# Reshaping a minibinder for a Mycobacteroides DUF3558 domain-containing protein

The starting design, a three-helix minibinder of 73 residues, rested its first and third helices against the strands and loops of a DUF3558 domain-containing protein from Mycobacteroides.

Target: MKRLTTIVALLALAAATACGGPDTRATKTTSEDTMQPTTLTVTEAARITAGYVSLVSGQDVDPGPDSVEKVGCLTNKESLMSEGPPWKVRRQWWVDNPPAELVNGAMGRLDSLAAQGFKRQPWTRPEPEPSNTKTYQDPRGYVVGARAYTTAGGRDLFEVTAMSPCAGEG

Starting binder: QEEQQRQEREIRKQARQQLYQLIQQLFERGDDNLFQQFQQILEQIQQAVDIASSSVEDDVYDYFERMFAARQQ

Structure prediction before any mutation:
Amino acid sequence: MKRLTTIVALLALAAATACGGPDTRATKTTSEDTMQPTTLTVTEAARITAGYVSLVSGQDVDPGPDSVEKVGCLTNKESLMSEGPPWKVRRQWWVDNPPAELVNGAMGRLDSLAAQGFKRQPWTRPEPEPSNTKTYQDPRGYVVGARAYTTAGGRDLFEVTAMSPCAGEG
Amino acid sequence: QEEQQRQEREIRKQARQQLYQLIQQLFERGDDNLFQQFQQILEQIQQAVDIASSSVEDDVYDYFERMFAARQQ
């Protein structure tokens, strides 16, 4: 029953819903995205990102590489697609219909990363910043974020995302 | 629920790939109003598969911006 008429998701989509906070993209400079991956491997990055997602979500997350995405650190000159190696490792966890206590607790644990040297990333997209999104980055280049939102189809979701700096094949 | 998340990760991956292909086709046509047409494509896919993952949108917006910047040359 949730056709276009019910969801002004077009506005939320343009501004808030997806692109915002939880980053899938390095904020911008390819030099930061391509930090030399001389020691970090995809396997280690998968384990570390599982730790951050577990910390924020409060859930045990399988540290294996089968549930992560690999985002290329290089740009193909012809297609402009991202390609690797090296790879940034991205892990997401989400839950439908999140209780407010789950969201508030997770956001507090995300904020606690500031004590570990993470800094809040500014919103860089031209759309207005979503009110329920936060993203942090540390000096190594790990990015951890969380977002509560409603999809175009009316699903209420809470997502936690962690992404590593560029990592080599192990 | 763990199996549901595995299935949804696959759906998000497929949606991302389809959006990349549609963006490529959009730029090959060379029409005006590229950003408006991109937003329409994104909306249609998100409604069809009921996803709005921040990573899917971030990835495809980044790709659109790269394609747009390259066209300006």

Helix 1 gathered around target Trp94, while the loop before helix 3 lay against target Tyr149 and Thr151. Helix 3 offered acidic side chains to target Arg90 and Arg125, then covered target Leu80 and Met81.

All structures and binding effects described here were predicted by computation, not measured. Each mutant was built on and compared with the template, meaning the best design so far. Mutations always refer to the binder.

## 1. E43M, S54L, D59T, R66I

Binder Ser54 hydrogen-bonded to target Glu159, Asp59 paired with target Arg90, and Arg66 bonded to target Leu80 and Ser82. Glu43 had no steady partner. The mutant ranked far lower and could not be placed reliably. Losing several polar links together was a plausible cause.

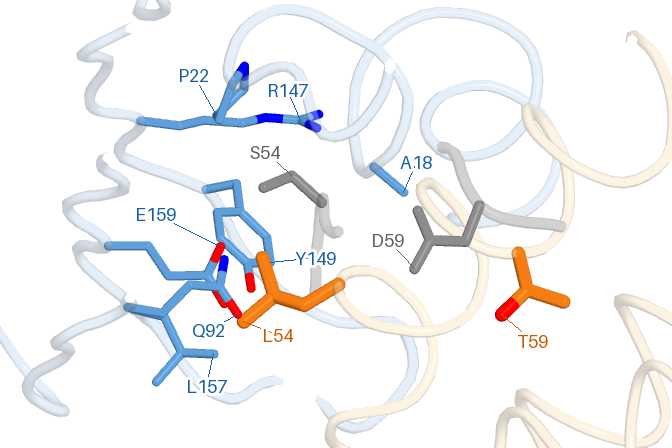
S54L and D59T overlaid on the template's pose near target Gln92 and Glu159, with old side chains gray, new ones orange and target residues blue. These views use one predicted model apiece and draw its polar contacts as dashes; the text follows the consensus of the predictions, so the two can differ.

## 2. Q47A, A52P, S53T, M67L

In the binder, Gln47 grazed target Ala152, Ala52 touched target Tyr149 and Thr151, Ser53 bonded to target Gln92, and Met67 leaned on target Leu80. The ranking hardly moved. Pro52 settled against target Trp94 and Leu157, Thr53's backbone bonded to target Tyr149, and Leu67 preserved methionine's contact, suggesting an even exchange.

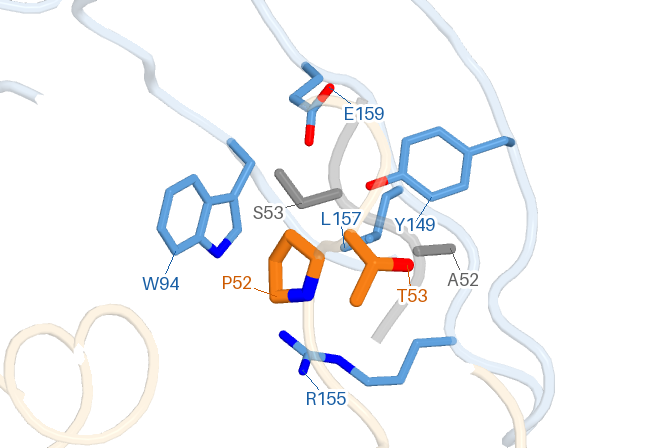
A52P and S53T near target Trp94, Tyr149 and Leu157, with the old binder overlaid on the new pose.

## 3. D58K

This mutation reversed the charge of binder Asp58, which formed a salt bridge with target Arg125. It ranked about level with the template. Lys58 found no lasting partner, but in the shifted pose binder Ser53 bonded to target Tyr149. The bridge was apparently dispensable, or its loss was offset.

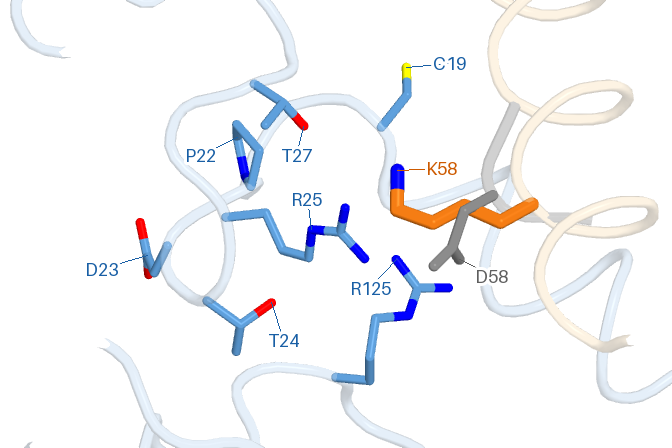
D58K with target Asp23, Arg25 and Arg125.

## 4. Q5L, S54V, D58L, D62Y

Binder Gln5, Ser54, Asp58 and Asp62 contacted target Trp94, Glu159, Arg125 and Arg25, respectively. Their replacement ranked lower. Leu5 still lay on target Trp94 but lost the hydrogen bond, and Val54 left target Glu159 for Arg147 and Tyr149. Nonpolar packing may have been a poor substitute for those bonds.

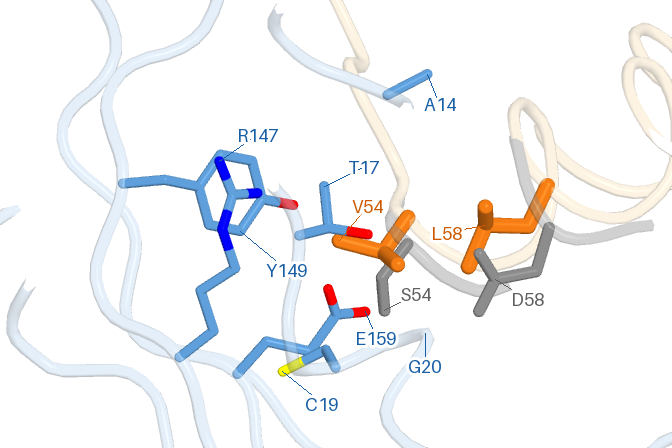
S54V and D58L with target Arg147, Tyr149 and Glu159.

## 5. S54T

Binder Ser54 held target Glu159 through both backbone and hydroxyl. Threonine, which adds a methyl group, ranked higher, and this mutant became the template. Both bonds survived as the pose shifted: binder Phe35 met target Pro126, Gln47 met target Ala152, and Ala52's backbone switched from target Tyr149 to Arg147. The branched side chain may have seated the start of helix 3 more favorably.

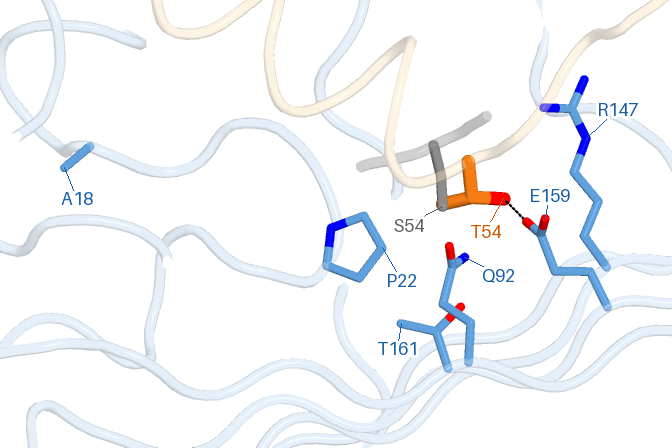
S54T with target Gln92, Arg147 and Glu159.

## 6. Q1Y, R16Q, D58N, F64H

Binder Arg16 bridged to target Glu69 and Asp58 to target Arg125, while Gln1 and Phe64 lacked stable target contacts. The result ranked far lower. Asn58 still hydrogen-bonded to target Arg125, but Gln16 disengaged. That lost bridge may have mattered, as might disturbance of the binder's own packing by His64.

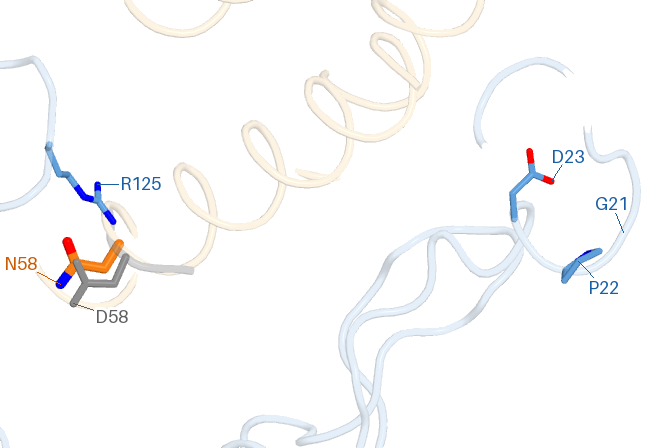
D58N with target Asp23 and Arg125.

## 7. E8F, R12I, S55K, E57D

Binder Glu8 and Arg12 lay against target Trp94 and paired with target Arg155 and Glu159, respectively. Ser55 touched target Arg90 and Gln92, and Glu57 bridged target Arg125 and Arg147. This combination ranked far below the template. Phe8 retained only packing, Ile12 lost contact, and the shorter Asp57 merely brushed target Arg125, although Lys55 still bonded to target Gln92. The missing salt bridges probably contributed.

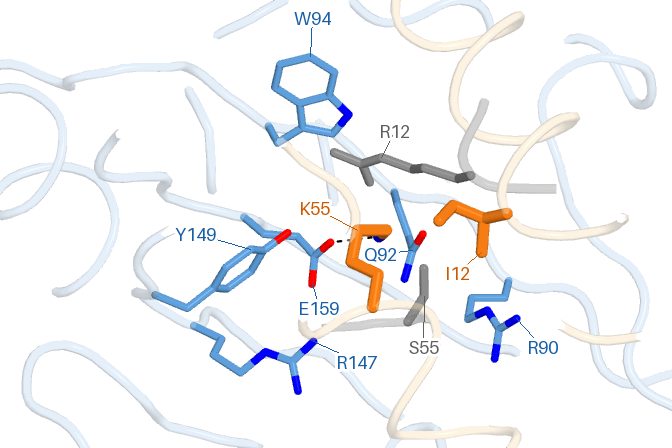
S55K and R12I with target Arg90, Gln92, Trp94 and Glu159.

## 8. E8L, E57V, D59L, R66E

Binder Glu8, Glu57 and Asp59 all paired with target arginines, while Arg66 contacted target Thr75, Leu80 and Ser82. The mutant ranked much lower, and no dependable pose emerged. Hydrocarbon side chains cannot balance arginine's charge, which offered one explanation; the charge reversal at binder position 66 offered another.

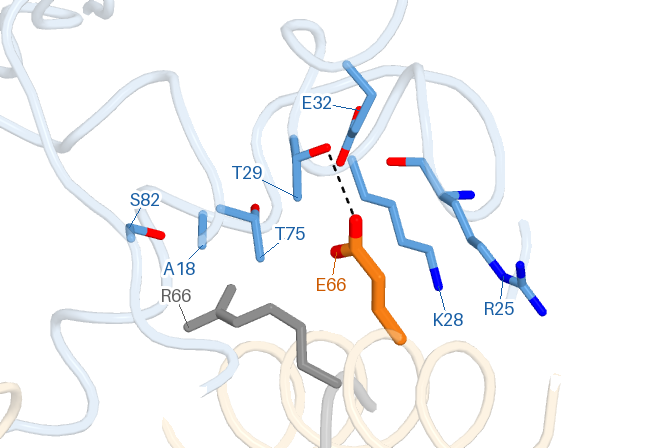
R66E with target Thr75 and Ser82.

## 9. E57N, D58E, D59N, R66K

The binder's acidic run at positions 57–59 engaged target Arg125, Arg147 and Arg90, and Arg66 bonded to target Ser82 and the Leu80 backbone. A far lower ranking followed. Asn57 lost its partners, Glu58 approached the like-charged target Asp23, and Asn59 hydrogen-bonded to target Glu69 and Arg90. Lys66 bonded to target Thr75 and Ser82 but not Leu80. Polarity alone seemed unable to replace well-placed charges.

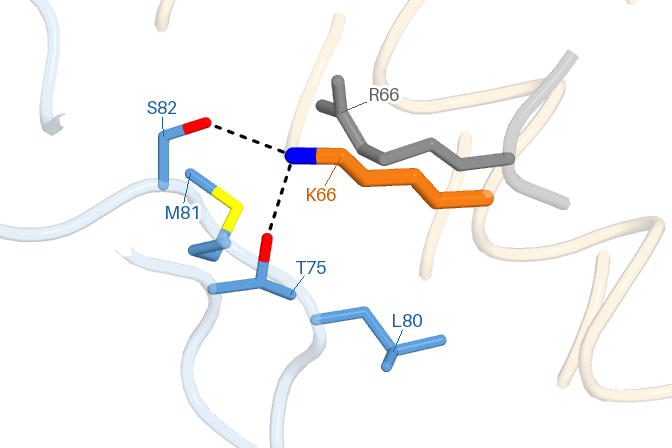
R66K with target Thr75, Leu80 and Ser82.

## 10. L34P

Leu34, in the binder's second helix, had no persistent target contact. Proline left the ranking essentially unchanged and was not kept. It also stayed off the interface, perhaps explaining why a residue that often disrupts helices was tolerated.

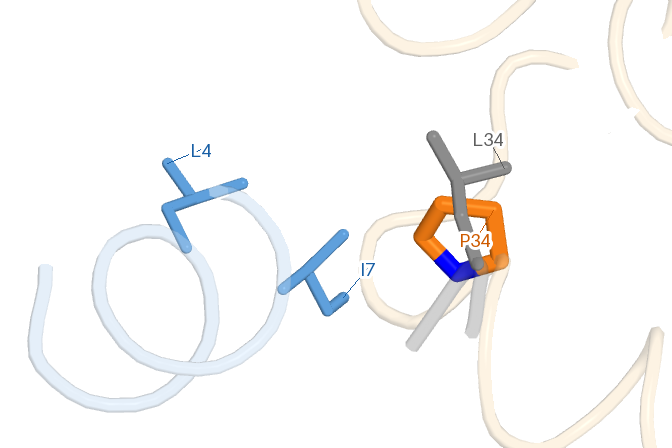
L34P with target Leu4 and Ile7.

## 11. Y20F, F35E, I51V, Q72N

Binder Tyr20 rested on target Met81 and Phe35 on target Pro126. Ile51 skimmed target Thr151 and Arg155, and Gln72 had no regular partner. The mutant ranked lower. Phe20 preserved its packing, but Glu35 left target Pro126 for Leu4, and binder Ala52 lost its contacts. Removing the ring from that proline may have unsettled the pose.

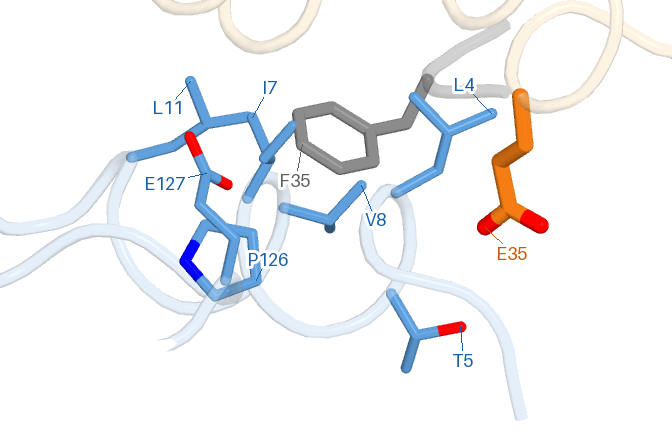
F35E with target Leu4, Pro126 and Glu127.

## 12. D50N, A52P, D62E, E65N

In the binder's loop, Asp50 bonded to target Thr151 and Gly153, and Ala52 touched target Arg147 and Tyr149. Asp62 and Glu65 had no steady partners. Ranking higher, this mutant became the template with all four mutations.

Asn50 kept the bond to target Thr151 and added a backbone bond to target Arg155. Pro52 nestled against target Trp94, Leu157 and Glu159, while binder Arg12 switched from target Glu159 to Glu69. Glu62 and Asn65 remained unengaged. Proline may have stiffened the loop and covered nonpolar surface, but it had also appeared in mutant 2 without a gain, so it could not take sole credit.

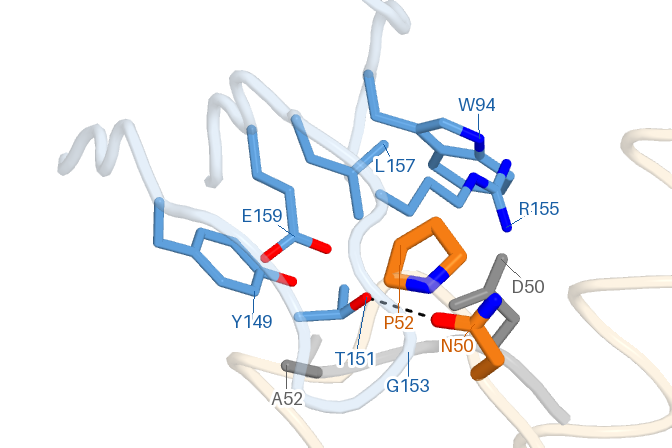
D50N and A52P with target Trp94, Thr151, Arg155 and Leu157.

## 13. R16W, L34F, Q36M, T54H

Binder Arg16 and Thr54 held target Glu69 and Glu159, respectively; Leu34 and Gln36 were off the interface. The set ranked lower. Trp16 made no stable contact, His54 turned to target Trp123, Arg125 and Arg147, and binder Ser55 lost its partners. The new contacts apparently did not make up for those surrendered.

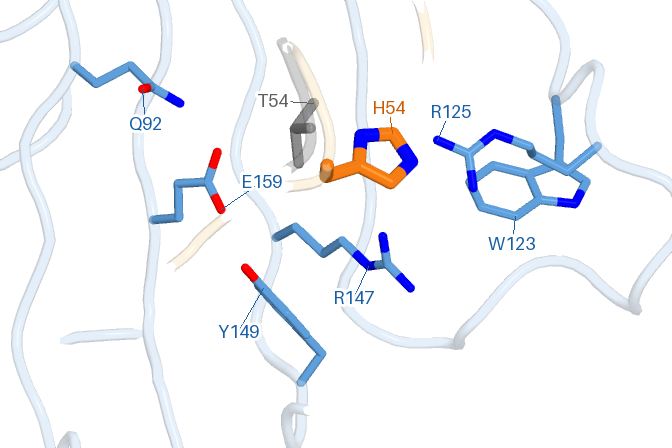
T54H with target Trp123, Arg125, Arg147 and Glu159.

## 14. Q4S, I11V, R16P, V49L

Of these binder residues, only Arg16 had a firm partner, target Glu69, though Gln4 grazed target Arg155. The mutant ranked below the template. None of the replacements engaged the target consistently. Pro16 gave up the salt bridge and may also have strained helix 1.

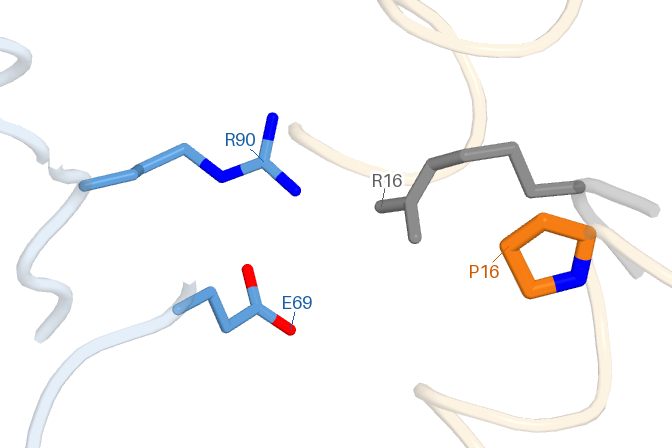
R16P with target Glu69 and Arg90.

## 15. V49F, N50H, D59Q, Y61D

Binder Asn50 contacted the target turn around Gly153, Asp59 paired with target Arg90, and Tyr61 touched target Arg125 and Glu127. Val49 was unengaged. This mutant ranked far lower. Without a trustworthy pose the cause was unclear, though it again involved losing the charge facing target Arg90.

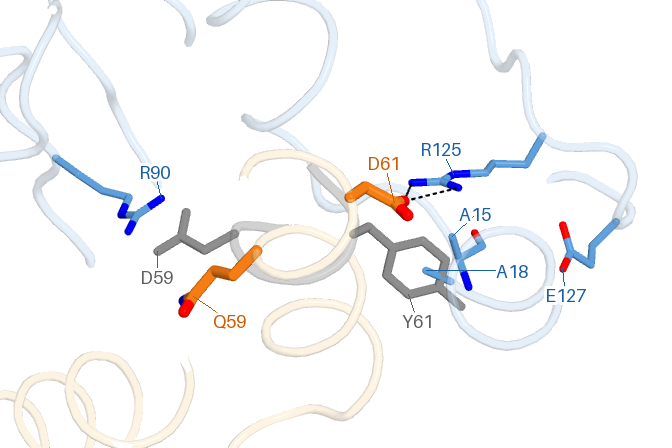
Y61D and D59Q with target Arg90, Arg125 and Glu127.

## 16. N33D, L34I, N50D, S55G

Binder Asn50 touched target Thr151, Gly153 and Arg155, and Ser55 met target Arg90 and Gln92. Asn33 and Leu34 lacked target partners. Together the mutations ranked lower. Asp50 kept the loop contacts and Gly55 reached serine's partners through its backbone, but binder Arg9 lost target Trp94 and Arg12 lost target Gln92. Contacts at the mutated sites explained little; glycine may have loosened helix 3.

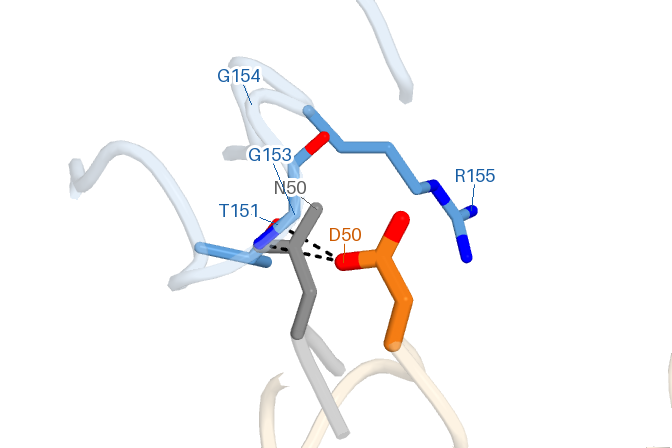
N50D with target Thr151, Gly153 and Arg155.

## The final design and what the predictions favor

Mutant 12 was the best overall. Carrying D50N, A52P, S54T, D62E and E65N, it ranked far higher than the starting design and had a confidently predicted interface.

Final binder: QEEQQRQEREIRKQARQQLYQLIQQLFERGDDNLFQQFQQILEQIQQAVNIPSTSVEDDVYEYFNRMFAARQQ

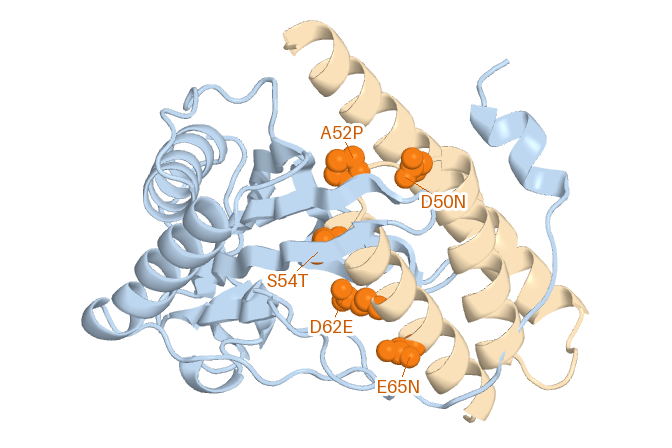
The final complex, with the target pale blue, the binder pale orange and side chains changed from the start as orange spheres.

The predictions favor a small hydroxyl-bearing residue at binder position 54, facing target Glu159. Threonine there was the only improvement isolated by a single mutation, and mutants carrying leucine, valine or histidine all ranked lower. Nearby, the favored combination has Asn50 bonding to target Thr151, Pro52 covering target Trp94 and Leu157, and Ser55 meeting target Gln92.

Around that center, the predictions favor matched charges: binder Glu8 for target Arg155, Arg12 and Arg16 for target Glu69, Glu57 for target Arg125 and Arg147, and Asp59 for target Arg90. Binder Arg66 supplies hydrogen bonds to target Leu80 and Ser82. Aromatic or nonpolar side chains complete the interface, with binder Phe35 on target Pro126, Tyr61 on target Arg125, and Tyr20, Tyr63 and Met67 over target Leu80 and Met81.

Binder positions 34 and 58 each tolerated a drastic substitution. By contrast, every mutant that replaced binder Glu57, Asp59 or Arg66 ranked far lower, and those replacing Arg16 also fell. These changes always came in groups, so their individual costs are uncertain, but the predictions argue against trading those charged contacts for hydrophobic, neutral or merely similar side chains.